Side chains at the interface of a minibinder and a winged helix-turn-helix protein

The surface covered by this binder was a patch of leucines, alanines and aromatic residues bordered by arginines. It spanned helices and loops of a winged helix-turn-helix domain-containing protein from Gammaproteobacteria.

Target sequence: AGRSRAVPAHQLRGRRRLTRKEYAVLAALARHLGRVVTQQQLLKDIWGPTHVEDTHYLRVVVGHLRQKLGDDPASPRFLVTEAGVGYRLRDS

The 76-residue minibinder met it with two helices and their connecting loop.

Starting binder: MSEEEKEIEERFGVFLRLLKKLSKSKDVRKSAVEFLEDFLKEIQKMIDGAEVSDEIKKEYKEYVKLFNEVVKKKLQ

Each mutant was built on the current lead, the best design so far, and compared with it. All structures and binding outcomes were computed, not measured.

According to the prediction, the F39V mutant bound worse than the starting design. Phe39, on the binder's second helix, had rested against target Leu18 and Tyr23. The mutant could not be placed with confidence, perhaps because valine was too short to reach them.

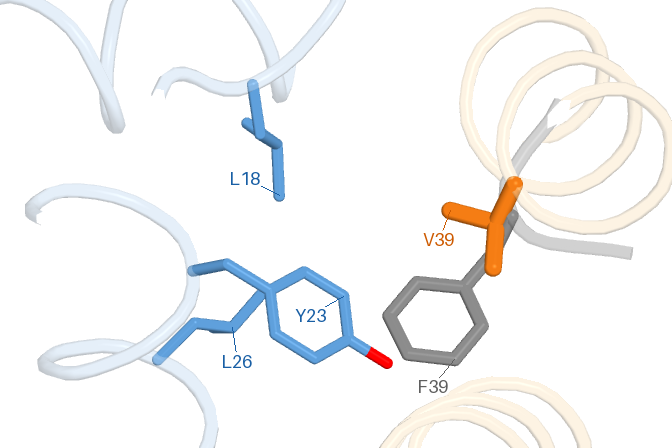
F39V, with the old side chain in gray, the new one in orange, and target Leu18, Tyr23 and Leu26 in blue. Here and below, any dashes link polar atoms that lie close in one sampled model; a bond that most other predictions lack is treated as absent in the text.

R17W in the binder likely made it a poorer partner. Binder Arg17 had touched target Ala30 from the first helix. Tryptophan left the binding arrangement uncertain, and its rigid rings may have been too bulky there.

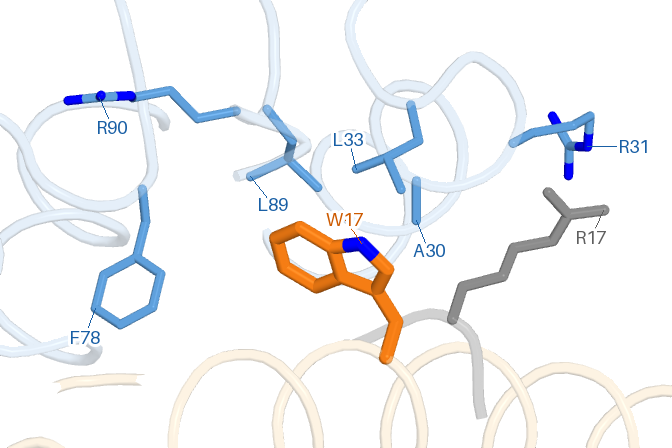
R17W beside target Ala30, Arg31, Leu33, Phe78, Leu89 and Arg90.

R11E+K24F was evaluated for binding, and the predicted effect was unfavorable. In the binder's first helix, Arg11 had leaned on target Tyr23, while Lys24 had no lasting partner. No reliable complex emerged, and neither mutation could be blamed alone.

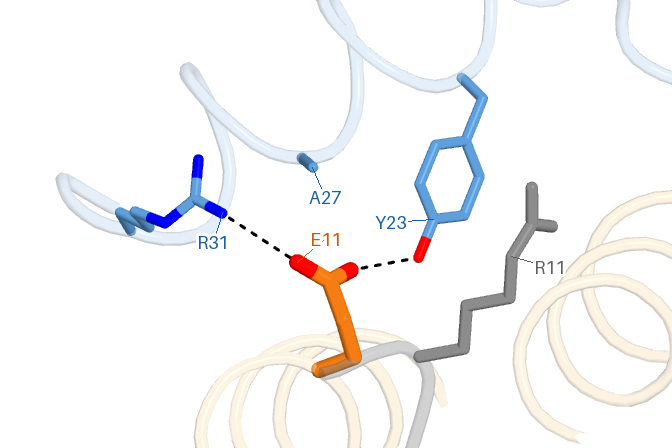
R11E with target Tyr23, Ala27 and Arg31.

D27K+R29H was flagged as possibly neutral for predicted affinity, so the starting design stayed. In the binder's loop, Lys27 gave up the aspartate's salt bridge to target Arg77. Binder Arg29 had hydrogen-bonded to the backbone of target Gly70 while lying near the like-charged Arg77, whereas His29 hydrogen-bonded to Arg77 itself. Lost attraction and relieved repulsion may have cancelled.

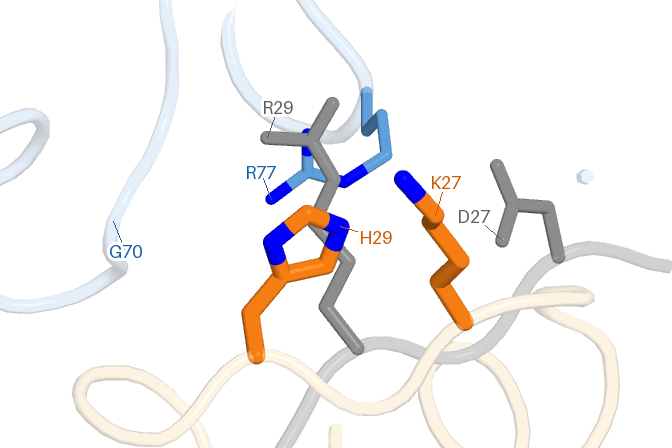
D27K+R29H near target Gly70 and Arg77.

The mutation K21N improved predicted binding, and this mutant became the current lead. On the first helix, asparagine kept lysine's hydrogen bonds to the target backbone at Arg77 and Arg90 and its contact with Phe78, but no longer lay against Arg90. The shorter side chain may have let the helix settle, since binder Glu10 gained a hydrogen bond to target Tyr23 and binder Arg17 reached target Leu33. Losses elsewhere included binder Asp27's salt bridge.

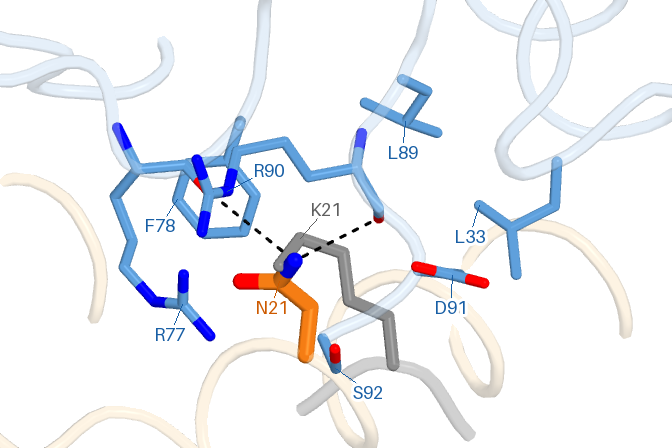
K21N among target Leu33, Arg77, Phe78 and Leu89 through Ser92.

According to the prediction, S25M+S31E bound far better than the current lead, and both mutations were carried forward. In the binder's loop, Met25 traded serine's hydrogen bond to target Arg77 for packing across both Arg77 and Phe78, a plausible fit for a long nonpolar side chain. On the second helix, Ser31 had only grazed the target, whereas Glu31 rested on target Gly70. Binder Ala32 gained a backbone hydrogen bond with target Leu69, and binder Phe39 and Glu42 regained their links to target Leu18 and Arg17. The credit belonged to the pair.

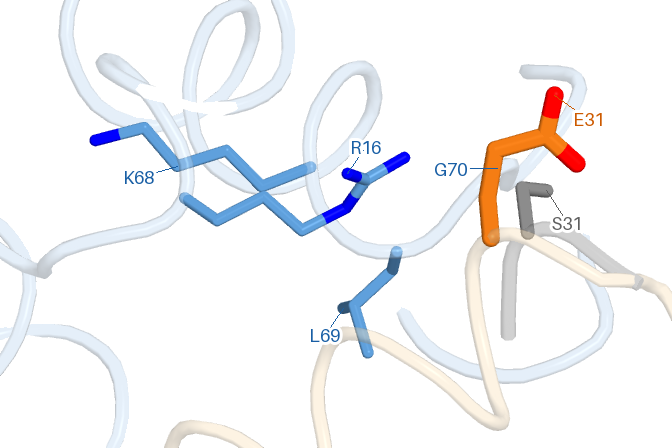
S31E beside target Arg16, Lys68, Leu69 and Gly70.

K41E left the binder likely on par with the current lead in predicted binding and was not kept. Neither side chain at this second-helix position steadily touched the target, which probably explained the tolerance for reversed charge.

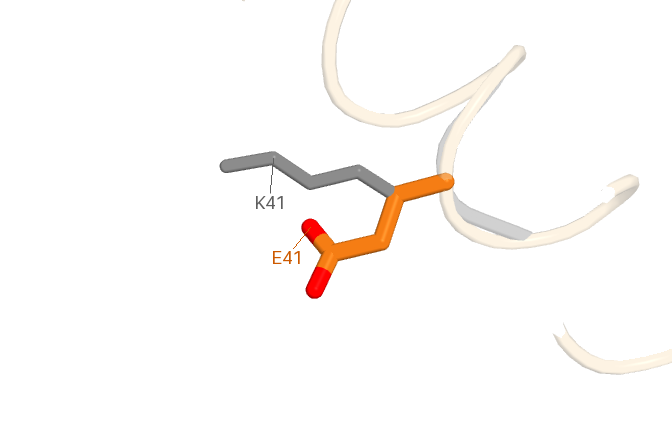
K41E, with no target residue near enough to draw.

E42W was assessed next, and the computed call was unfavorable. Tryptophan reached target Tyr23 from the second helix but gave up glutamate's salt bridge to target Arg17, apparently a poor exchange.

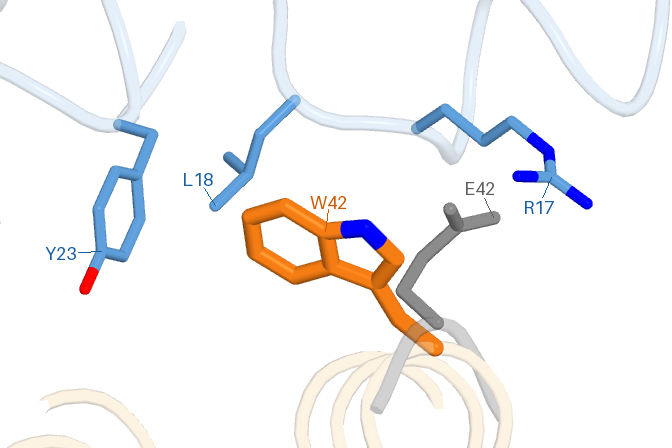
E42W with target Arg17, Leu18 and Tyr23.

L18K was flagged for a possible large loss of predicted affinity. Binder Leu18, on the first helix, had nestled among target Leu26, Phe78 and Leu89. The mutant had no dependable placement, consistent with the cost of burying a charge among oily side chains.

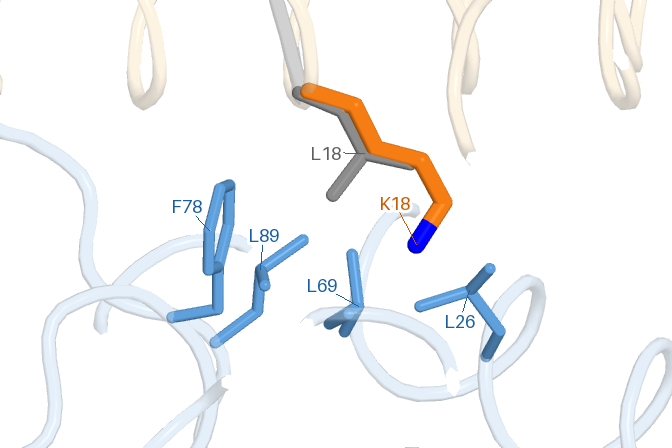
L18K laid onto the earlier design's pose, with target Leu26, Leu69, Phe78 and Leu89.

Another change at that position, L18F, brought a steep decline in predicted binding. Phenylalanine preserved the nonpolar character, yet this complex was also uncertain. The site seemed to need leucine's size and shape too.

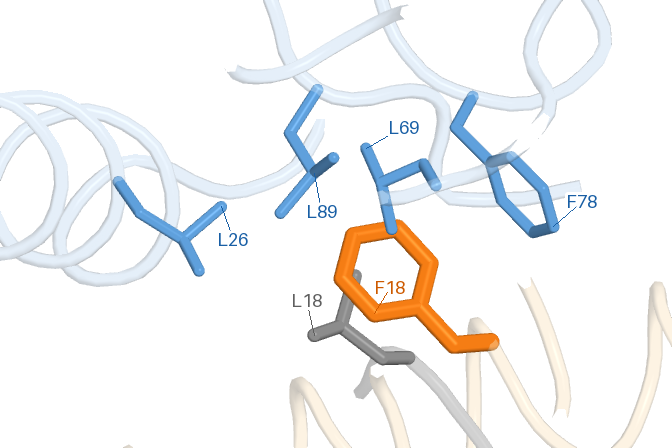
L18F among target Leu26, Leu69, Phe78 and Leu89.

By the prediction, R11K+R29D bound far worse than the current lead. Binder Lys11 still touched target Tyr23, and Asp29 replaced the hydrogen bond to target Gly70 with a salt bridge to target Arg77. Binder Leu18 picked up target Leu69, while binder Val14 and Asp38 lost target Ala30 and Arg16. These mixed shifts did not explain so large a drop.

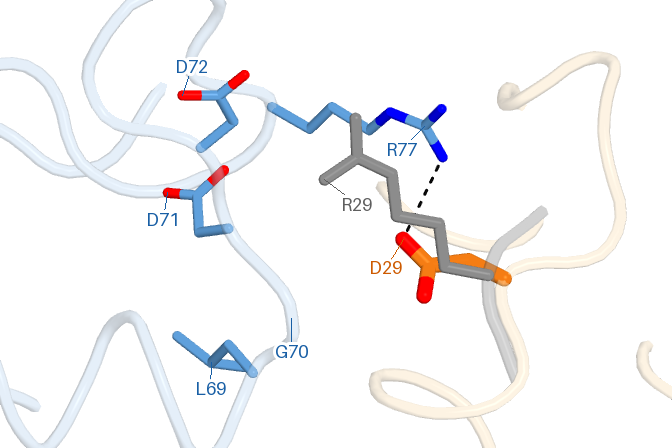
R29D near target Leu69 through Asp72 and Arg77.

V14L+R29E gave what was expected to be a much poorer binder. Val14, on the first helix, had fitted against target Leu26, Ala27 and Ala30, and binder Arg29 had bonded to target Gly70's backbone. Crowding by leucine or loss of that bond could have contributed, but there was no trustworthy structure to consult.

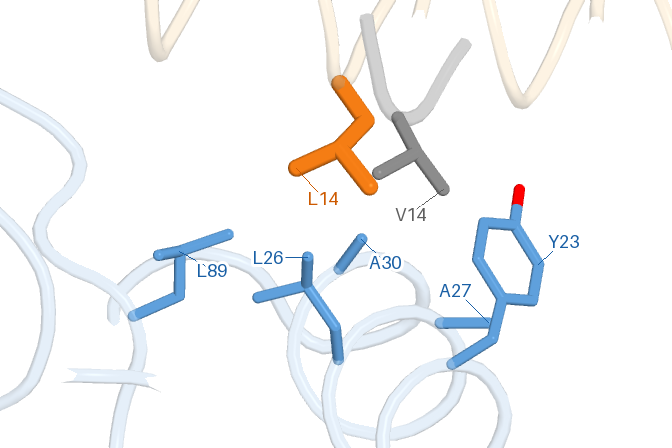
V14L with target Tyr23, Leu26, Ala27, Ala30 and Leu89.

K24M was evaluated, and its modelled effect on binding was unfavorable. Both side chains touched target Ser92 from the end of the first helix. The cost may have been indirect, as binder Glu34 and Glu42 lost their salt bridges to target Arg16 and Arg17.

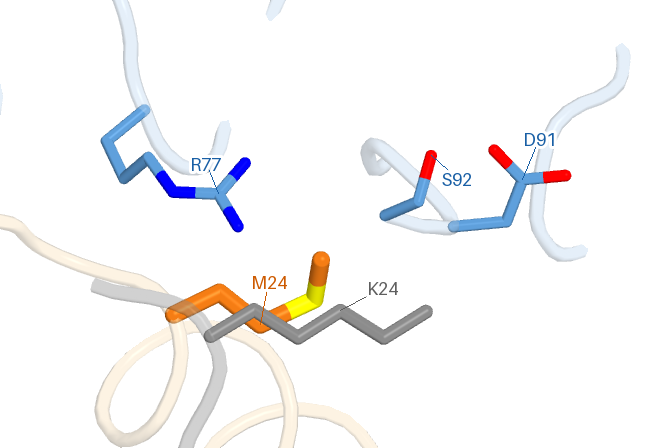
K24M beside target Arg77, Asp91 and Ser92.

The flag on F35L was a possible large drop in computed affinity. Phe35, on the second helix, had spanned target Leu18, Leu26, Lys68 and Leu69. Leucine added target Arg16 but missed Leu26, and other losses included binder Ala32's backbone hydrogen bond. The ring probably helped seat the helix.

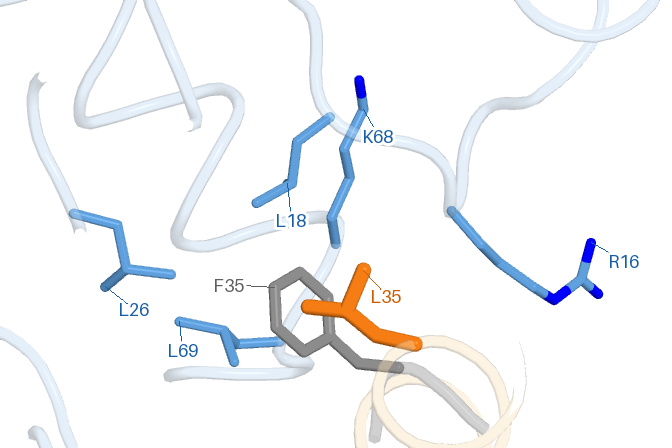
F35L among target Arg16, Leu18, Leu26, Lys68 and Leu69.

With the change E10F, predicted binding declined sharply. Glu10, on the first helix, had made a hydrogen bond to target Tyr23 and a salt bridge to target Arg31. Phenylalanine lay against both and against target Ala27, but packing apparently could not replace those polar bonds.

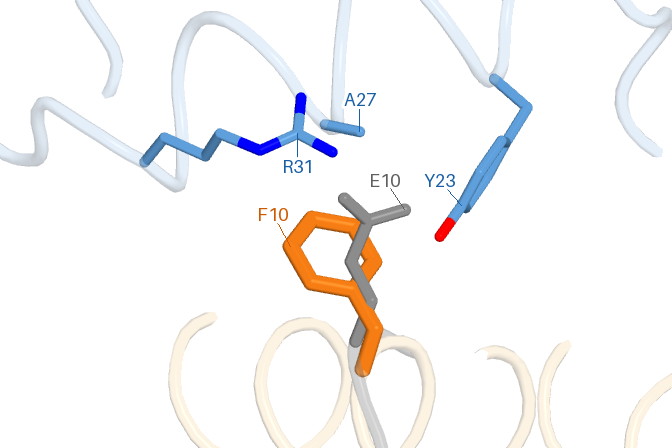
E10F with target Tyr23, Ala27 and Arg31.

The F35I mutant was predicted to bind far worse than the current lead. Its position on the target was unresolved. Like leucine, isoleucine presumably lacked the ring's reach across the target's leucines.

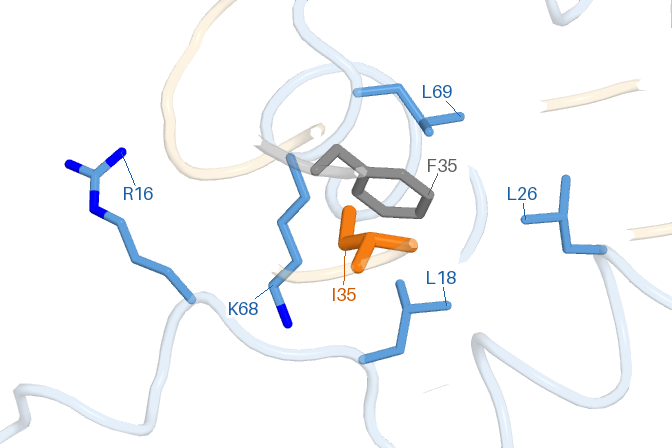
F35I beside target Arg16, Leu18, Leu26, Lys68 and Leu69.

R17I in the binder likely improved predicted binding, and it was kept. Isoleucine gave up arginine's hydrogen bond to the backbone of target Ala30, but still touched Ala30 and Leu33 and added Leu89. A compact hydrophobic side chain seemed to suit this spot, where bulky tryptophan had fared poorly in the starting design. Binder Lys20 and Asn21 also took over contact with target Ser92 from binder Lys24.

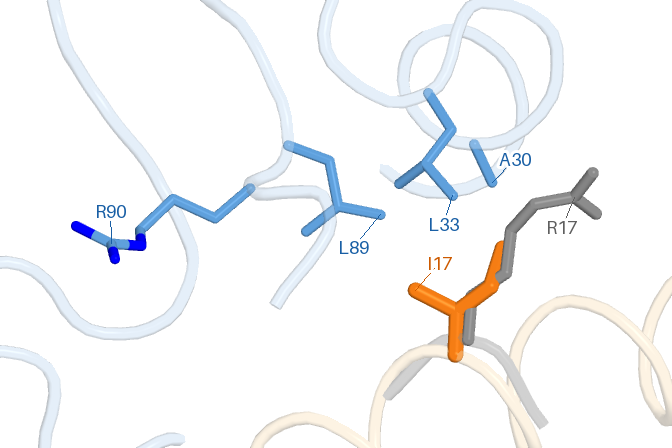
R17I with target Ala30, Leu33, Leu89 and Arg90.

The best design overall carried R17I+K21N+S25M+S31E and ranked far above the start in predicted binding.

Final binder: MSEEEKEIEERFGVFLILLKNLSKMKDVRKEAVEFLEDFLKEIQKMIDGAEVSDEIKKEYKEYVKLFNEVVKKKLQ

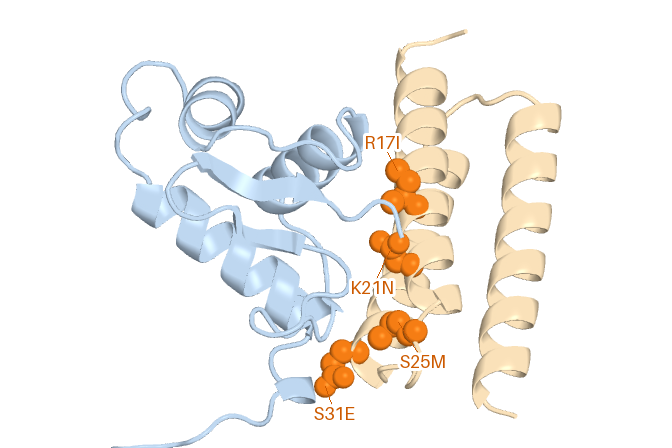
The final complex, with the target in pale blue, the binder in pale orange and side chains that differ from the start as orange spheres.

The predictions favored a closely fitted nonpolar center, with binder Leu18, Phe35 and Phe39 covering the target's leucines and aromatic rings, and compact Ile17 alongside. Around it, they favored binder glutamates at 10 and 42 facing target Arg31 and Arg17, and a short polar asparagine at 21 bonding to the target backbone. Support for binder Met25 and Glu31, and for retaining Arg11 and Val14, came only from paired mutations.

The changes to avoid in the binder were charge or extra bulk at 18, smaller aliphatic side chains at 35 and 39, tryptophan at 17, methionine at 24, and aromatic rings in place of the glutamates at 10 and 42.